# Mutating a nanobody against a MADF domain-containing protein

The target is a MADF domain-containing protein from Neoptera, or possibly one domain of it.

Target sequence: MEWSNETVLQFLDFYEQESLIWKPWLSDHKNRNLVFDAWKRIEKNMGGKYSVTELKKKKDSLMASFRACNNKVKESTKSGAGTEDIHI

Starting nanobody, numbered sequentially along the chain: QVQLVETGGGLVQAGGSLRLSCAASGNTSGIFAMGWYRQAPGKQRELVAAILTRTMTNYADSVQGRFTISRDNAKNAVYLQMNSLTPEDTAVYFCNAEQLSSSNPDAVYDYWGQGTQVTVSS

The predicted pose of the binder on its target:
């Protein structure tokens, strides 16, 4: 139903294997048919439970979290909760 | 709760190498990314290198080609091989881990180690 942590980690592994999707320096990266085929392979590997549109949305959310970790630390530590950022 | 412990810091001459290690313990389920940040005196903490699950990496421009991040998912450990060190690399180096929330699928928790000092002498 919802994305379990195990399912998210499985998805990230399949995504990482499809380097055509995320390595912009590959010439085939700009080939829309090949990129679509890569997403369809991920969809199949996930058992068809999520559409390509849903998979792309999840990837965007996870990549935003991955790139924003410094901001999330600032948000949690700015509350003044008594923990220093350097030792949690 | 996740605890992160860094090892491998120290004093090294310019041109030298160090290897940092960080091990995660506690409830490590759902850790999907790990990385290294550094903070020099009077400066903001900055990204050094990060690694998603296995192979997808992101490096600061200033360390590209000199530093290598790697990860052992079975041990929940991340490593930073630092080569060709310069005095500009002197900083406290912090391990970071990102953990998926099991109760809120859009939330991520960040954990930080205590830091390990790296000092590069000229």
């Amino acid at each position: 139903m919802e994305w379990s942590n195990e399912t998210v980690l499985q998805f990230l592994d399949f995504y990482e294997q499809e380097s055509l999707i995320w390595k912009p320096w590959l010439s085939d990266h700009k080939n829309r048919n090949l990129v679509f085929d890569a997403w369809k392979r991920i969809e199949k590997n996930m058992g068809g439970k999520y559409s390509v549109t849903e998979l792309k949305k999840k990837k965007d959310s996870l990549m935003a979290s991955f790139r924003a970790c410094n901001n999330k630390v600032k948000e949690s530590t700015k509350s003044g909760a008594g923990t220093e950022d350097i030792h949690i | 709760q996740v605890q992160l412990v860094e090892t491998g810091g120290g004093l090294v001459q310019a041109g030298g190498s160090l290897r940092l290690s960080c091990a995660a313990s506690g409830n490590t389920s759902g850790i999907f990314a790990m990385g290294w940040y550094r903070q020099a005196p009077g400066k903001q903490r900055e990204l050094v290198a990060a690694i998603l699950t296995r192979t997808m990496t992101n490096y600061a421009d200033s360390v590209q080609g000199r530093f290598t991040i790697s990860r052992d998912n079975a041990k929940n450990a991340v490593y930073l091989q630092m080569n060709s060190l310069t005095p500009e690399d002197t900083a406290v180096y912090f391990c970071n881990a990102e953990q998926l929330s099991s109760s809120n699928p859009d939330a991520v928790y960040d954990y930080w180690g205590q830091g390990t000092q790296v000092t590069v002498s000229s």

All structures and effects on binding described here are computed predictions, not measurements.

## 1. I51M and L52N

Both mutations fell in the nanobody's CDR2. Ile51 only grazed target Phe66, whereas Leu52 packed against target Leu12, Glu16, Met63 and Phe66. The pair was predicted to be strongly deleterious, and the starting design remained the parent. No reliable pose emerged. A polar amide probably suited the largely hydrophobic surroundings of Leu52 poorly, although Met51 may also have contributed.

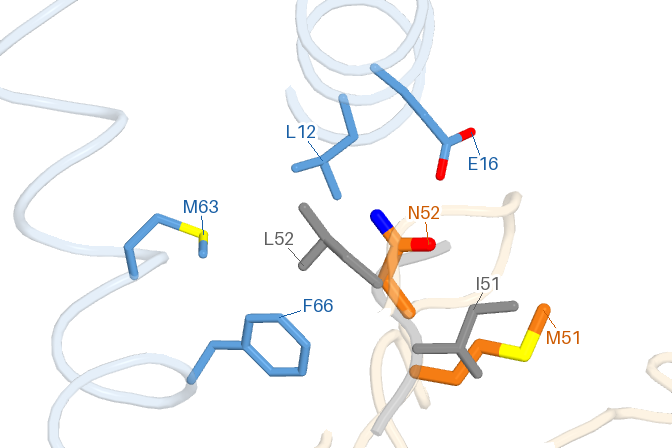
Mutations I51M and L52N near target Leu12, Glu16, Met63 and Phe66, with old side chains in gray, new ones in orange and target residues in blue. In every panel, a dashed line is a polar contact in that particular model; a bond that most other predictions lack is treated as absent in the text.

## 2. P105T and D110E

In CDR3, Pro105 lay at the edge of target Lys58, and Asp110 at the edge of target Lys72. The mutations were predicted to be neutral and were not kept. Thr105 packed on target Val8 and hydrogen-bonded to Lys58, while Glu110 brushed target Cys69. The pose shifted and added contacts, including a salt bridge from nanobody Asp106 to Lys58. Why these brought no net gain was unclear.

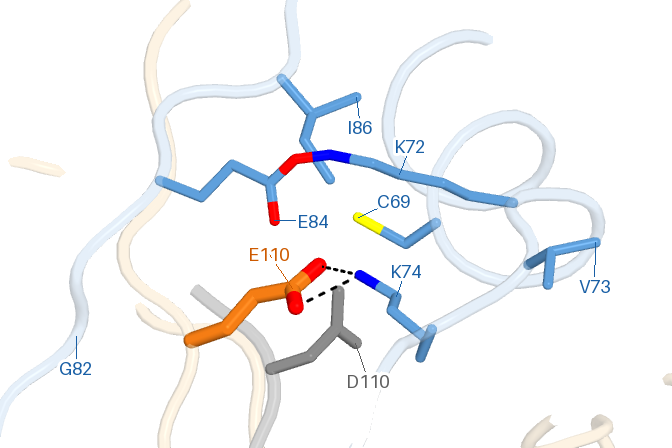
The D110E mutation with target Cys69, Lys72, Val73 and Lys74.

## 3. R54Y

Arg54 in CDR2 formed a salt bridge with target Asp13 and a backbone hydrogen bond to target Glu16. The tyrosine mutant was predicted to bind more weakly and was discarded. It could not be placed with confidence. Either the lost charge or a bulky ring beside these acidic residues might have been responsible.

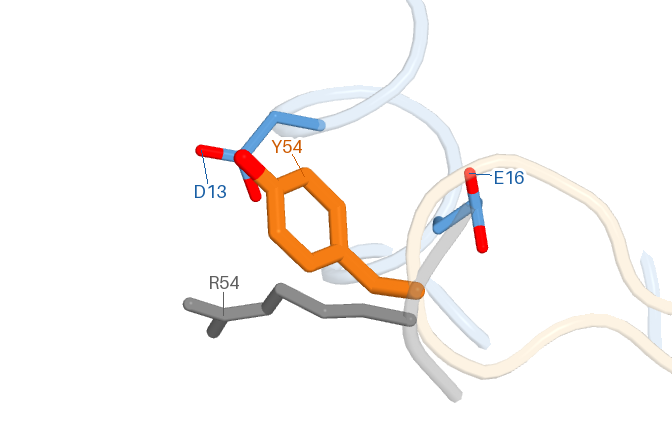
The R54Y mutation beside target Asp13 and Glu16.

## 4. F32Q and L52N

Phe32 in CDR1 rested on target Leu12, which Leu52 also contacted along with target Glu16, Met63 and Phe66. This mutant was expected to have much lower affinity, so the parent stood. Its pose was uncertain. Both mutations put amides where nonpolar side chains had covered Leu12, a plausible cost that could not be divided between them.

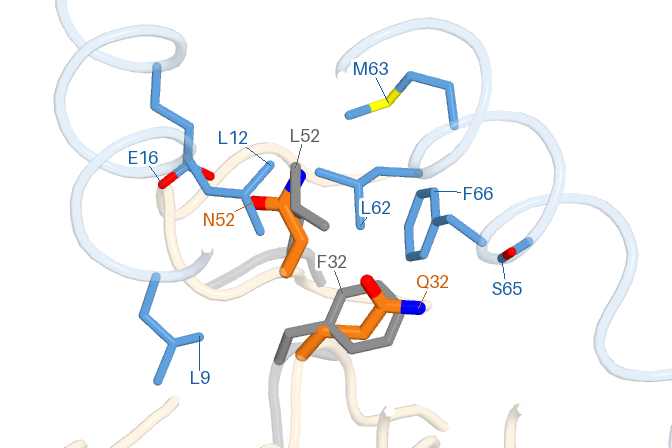
Mutations F32Q and L52N laid onto the parent's pose, near target Leu12, Glu16, Met63 and Phe66.

## 5. V108A

Val108 in CDR3 packed against target Ser65. Shortening it to alanine was predicted to be neutral, and valine was retained. Ala108 only skimmed target Ser65, Asp85 and Ile86, and in the shifted pose nanobody Leu100 lost its backbone hydrogen bond to target Asn5. The full bulk of valine was apparently dispensable.

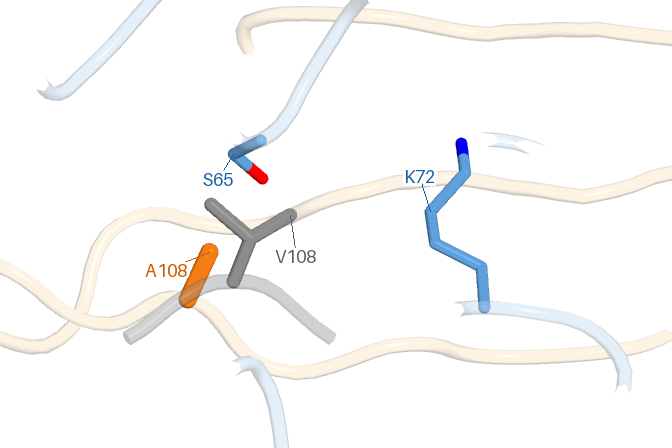
The V108A mutation with target Ser65 and Lys72.

## 6. L52G

This mutation removed the CDR2 side chain that lay against target Leu12, Glu16, Met63 and Phe66. It was predicted to be deleterious and was dropped. Like the Asn52 mutants, it gave no dependable pose, but here position 52 had changed alone. Leucine probably anchored the loop on the hydrophobic patch, and glycine would both leave a gap and loosen the backbone.

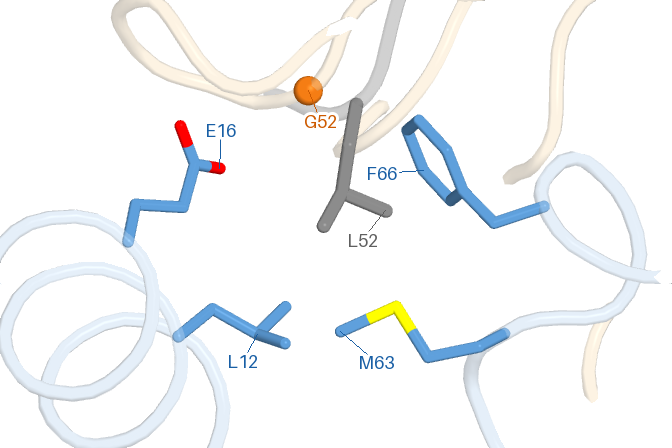
The L52G mutation among target Leu12, Glu16, Met63 and Phe66.

## 7. E98I and S101D

In CDR3, Glu98 made marginal contact with target Ser65 and Phe66, and Ser101 with target Asn5. The modelled interface improved greatly, and this mutant became the parent.

Ile98 packed on target Phe66 and Cys69, while Asp101 remained peripheral. The pose shifted, bringing framework Tyr37 against target Asn70 with a hydrogen bond, and framework Arg45 against target Val73. Nanobody Met56 lost its backbone hydrogen bond to target Glu16. Replacing a carboxylate with a hydrocarbon beside an aromatic ring was the likelier source of the gain, but neither mutation was tested alone.

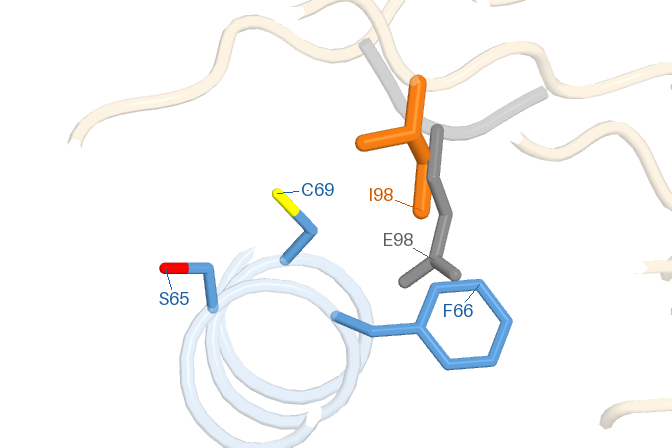
The E98I mutation beside target Ser65, Phe66 and Cys69.

## 8. I98D and L100G

Ile98 now covered target Phe66 and Cys69, and its CDR3 neighbor Leu100 packed on target Asn5, Val8 and Leu9. The double mutant was predicted to bind more weakly and was not carried forward. Asp98 formed a salt bridge with target Lys74, but Gly100 held no stable contact. As the pose moved, CDR2 gained some packing, while nanobody Phe32 left target Leu12 and Tyr37 left target Asn70. The new contacts seemingly could not repay the lost ones.

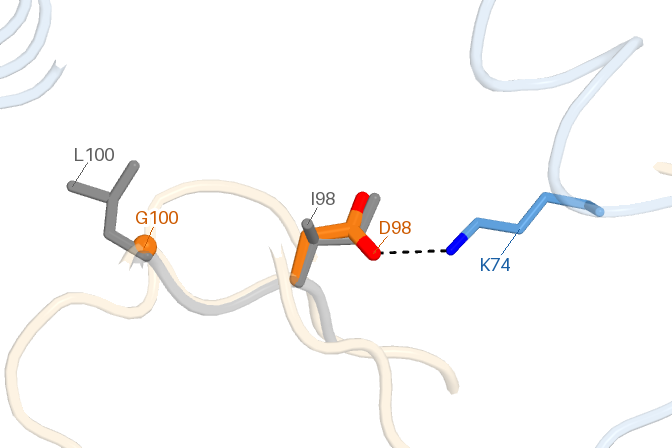
Mutations I98D and L100G with target Lys74, the parent laid onto the mutant's pose.

## 9. V108N

Val108, still resting on target Ser65, was changed to asparagine. The modelled interface deteriorated sharply, and the parent was kept. Asn108 merely brushed target Ser65, Cys69 and Ile88. In the altered pose, nanobody Leu100 came off target Leu9, and Pro105 lost a backbone hydrogen bond to target Lys58. Since alanine had been tolerated in the earlier parent, the trouble was probably a polar amide without a partner, more than the loss of valine's packing.

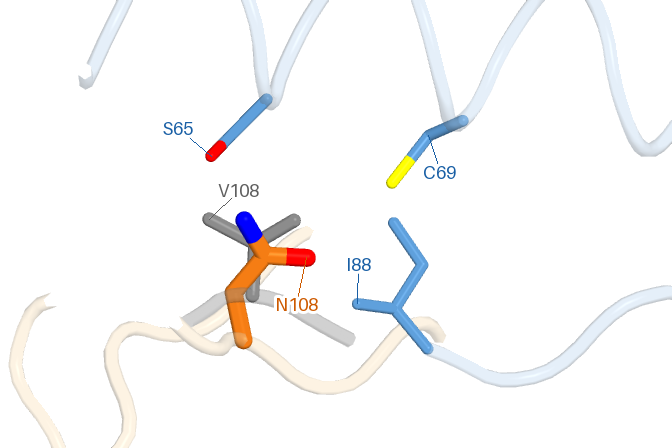
The V108N mutation near target Ser65, Cys69 and Ile88.

## 10. T55K and D106Q

Thr55 in CDR2 packed on target Glu16 and hydrogen-bonded to it through both backbone and side chain. Asp106 in CDR3 formed a salt bridge with target Lys58. Together the mutations were expected to reduce affinity greatly, and neither was adopted.

Lys55 kept the packing and backbone bond but lost the side-chain bond, and Gln106 had no lasting contact. The pose shifted, adding contacts for nanobody Met56 but breaking a salt bridge between Arg54 and target Glu16 and the bond between Pro105 and target Lys58. Each mutation removed a polar pairing, so either could have been costly.

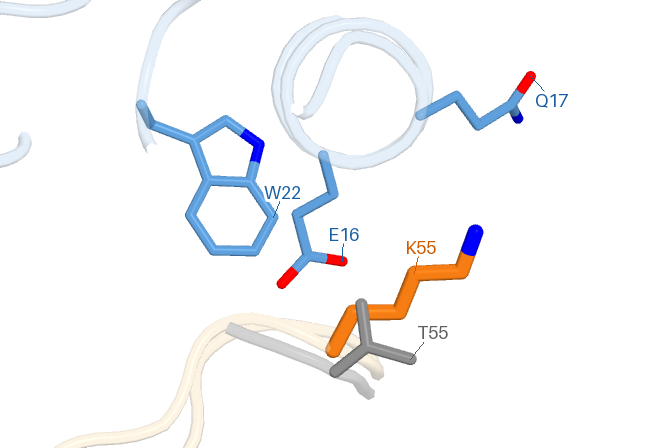
The T55K mutation with target Glu16, Gln17 and Trp22.

## 11. L100G

Leu100, which lay across target Asn5, Val8 and Leu9, was now mutated alone. The mutant was predicted to bind far more weakly and was set aside. Gly100 scarcely reached Asn5, the pose moved, and nanobody Arg54 lost its salt bridge to target Glu16. Leucine likely held CDR3 against the target's first helix. This loss exceeded that of mutant 8, so I98D could not be assumed to have done harm there.

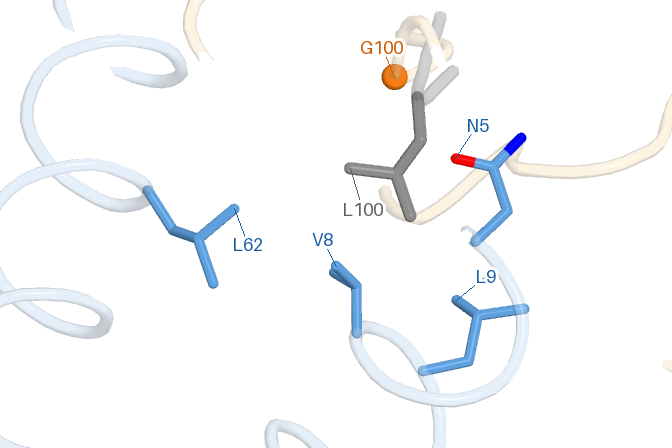
The L100G mutation near target Asn5, Val8, Leu9 and Leu62.

## 12. D110E

Asp110 in CDR3 packed on target Cys69 in the current parent. Lengthening it by a methylene was predicted to be beneficial, and the mutant became the new parent. Glu110 kept the Cys69 contact. Nanobody Asn58 gained a hydrogen bond to target Asn70, while Tyr37 lost its hold on Asn70 and Arg45 left target Val73. The longer side chain may have placed its charge more comfortably, but these exchanges did not clearly explain the gain.

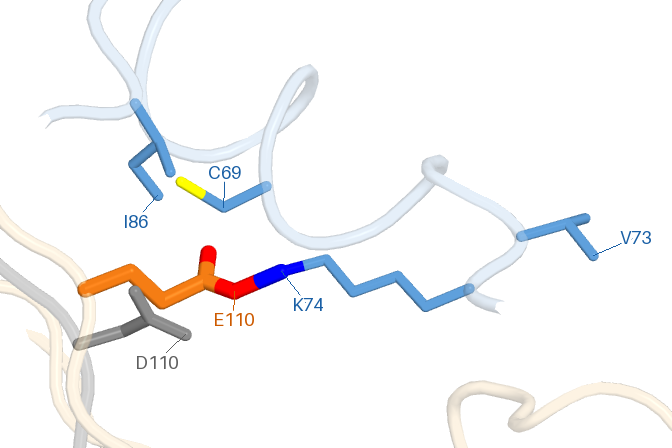
The D110E mutation with target Cys69, Val73, Lys74 and Ile86.

## 13. P105T

Pro105 in CDR3 made a backbone hydrogen bond to target Lys58. Threonine was expected to enhance affinity, and this mutant took over as parent. Thr105 preserved that bond, added a side-chain bond to Lys58 and packed on target Trp3, Asn5 and Val8. Nanobody Asp106 also regained its salt bridge with Lys58. Threonine probably suited this mixed surface by offering both a hydroxyl and a methyl group.

P105T and D110E had been neutral together in mutant 2, which suggested that their value depended on the E98I and S101D background.

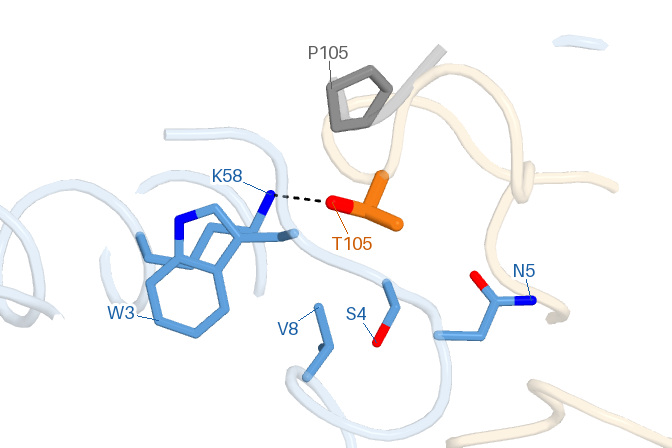
The P105T mutation among target Trp3, Ser4, Asn5, Val8 and Lys58.

## 14. L52K and V108N

Leu52 packed on target Leu12, Met63 and Phe66, and Val108 on target Ser65. The combination was predicted to be highly deleterious, leaving the parent unchanged. No trustworthy pose was obtained. Burying a charge in the hydrophobic patch would likely be expensive, but V108N alone had already caused a large predicted loss, so the share of Lys52 was unknown.

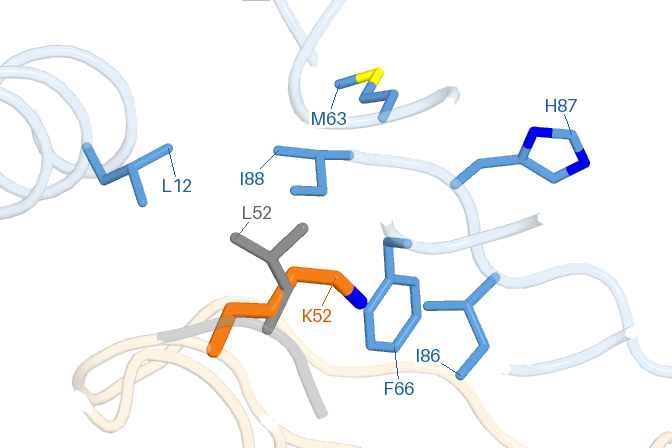
The L52K mutation near target Leu12, Met63 and Phe66.

## 15. G30M

Gly30 in CDR1 lay just within reach of target Asn5 and Leu9. The methionine mutant was predicted to bind much more weakly and was not retained. Met30 did pack on both residues, but the pose shifted: nanobody Leu52 lost target Leu12, Leu100 lost its packing on Asn5, and Thr105 lost target Trp3. The added bulk may have pried established contacts apart, or the loop may have needed glycine's flexibility.

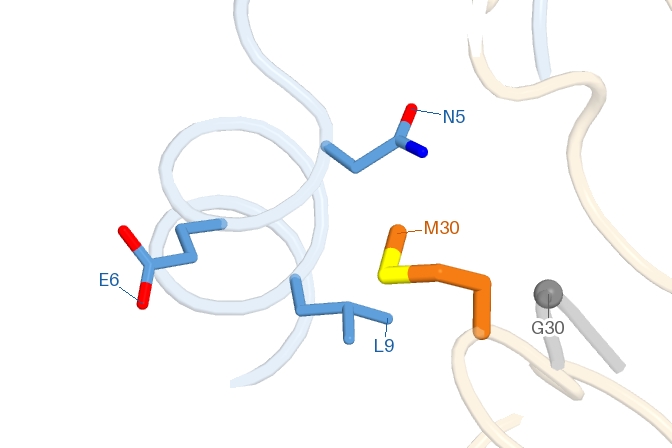
The G30M mutation beside target Asn5, Glu6 and Leu9.

## 16. R54T

In this parent, Arg54 contributed only a backbone hydrogen bond to target Glu16. Threonine left the modelled interface about as good as before, and arginine stayed. In a shifted pose, Thr54 kept that bond and added another to Glu16 through its hydroxyl. A positive charge was evidently not essential here, so the earlier result with tyrosine may have reflected its size or the different parent.

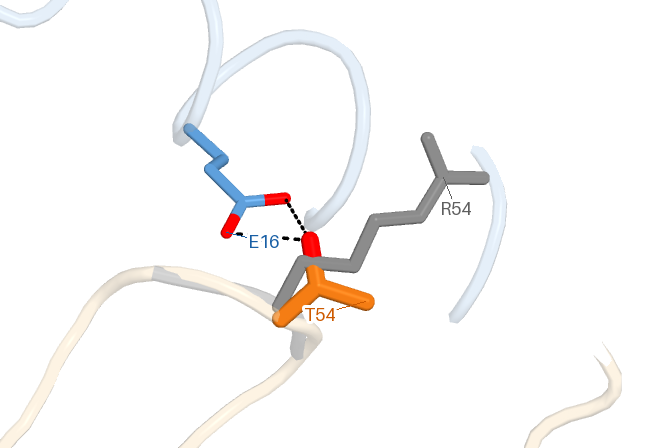
The R54T mutation next to target Glu16.

## 17. S102D

Ser102 in CDR3 had only glancing contact with target Asn5. Aspartate was predicted to be neutral and was not adopted. Asp102 remained just as peripheral, probably leaving its charge in solvent. Elsewhere, nanobody Gln39 met target Ser76 and Leu100 regained target Leu9, while Thr105 lost target Trp3.

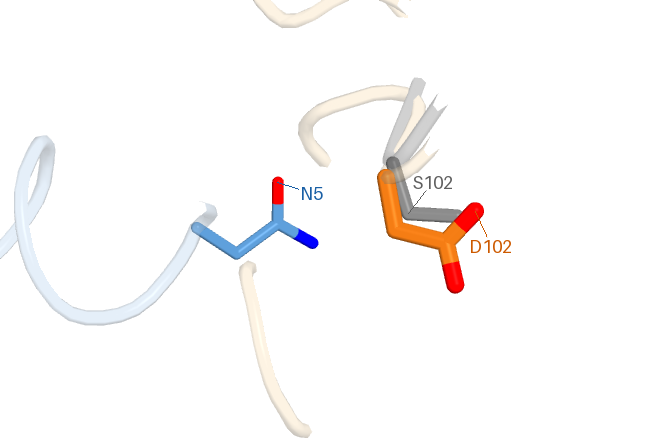
The S102D mutation next to target Asn5.

## The resulting design

The best design was mutant 13, which carried E98I, S101D, P105T and D110E, all in CDR3. It was predicted to bind far more tightly than the starting nanobody, with a confidently modelled interface.

Final sequence: QVQLVETGGGLVQAGGSLRLSCAASGNTSGIFAMGWYRQAPGKQRELVAAILTRTMTNYADSVQGRFTISRDNAKNAVYLQMNSLTPEDTAVYFCNAIQLDSSNTDAVYEYWGQGTQVTVSS

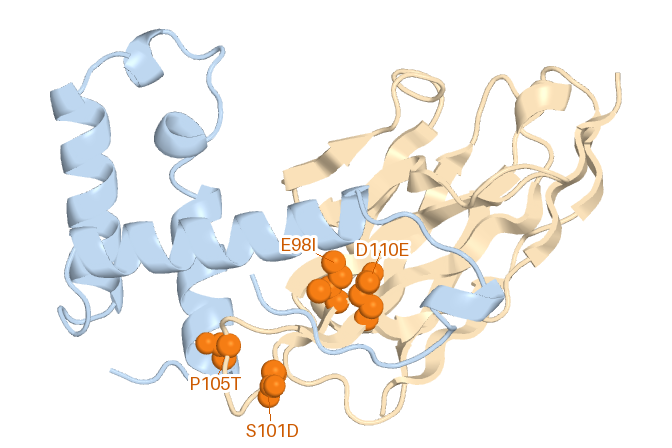
The final complex, with the target in pale blue, the nanobody in pale orange and the side chains that differ from the start as orange spheres.

## What the target wants from a binder

The predictions favored hydrophobic cover for the target's helices. Nanobody Leu52 lay on target Leu12, Met63 and Phe66, supported by Phe32, Ala33 and Ala50, while Leu100 covered target Asn5 and Val8. Each leucine mattered when removed alone. Ile98, on target Phe66 and Cys69, arrived with the largest gain, though alongside Asp101.

Around this core, the models favored well-placed polar groups. Nanobody Thr53 and Thr55 hydrogen-bonded to target Glu16, and Thr105 and Asp106 engaged target Lys58. Glu110 packed on target Cys69 and, in the final model, formed a salt bridge with target Lys72. Position 108 accepted a small nonpolar residue, position 54 arginine or threonine, and position 102 serine or aspartate.

The predictions argued against glycine at 52 or 100, asparagine at 108, tyrosine at 54 and methionine at 30. Less directly, they disfavored polar side chains at 52 and giving up Thr55 and Asp106 together. A new contact was no assurance of better predicted binding, especially when it came at the expense of existing hydrophobic packing.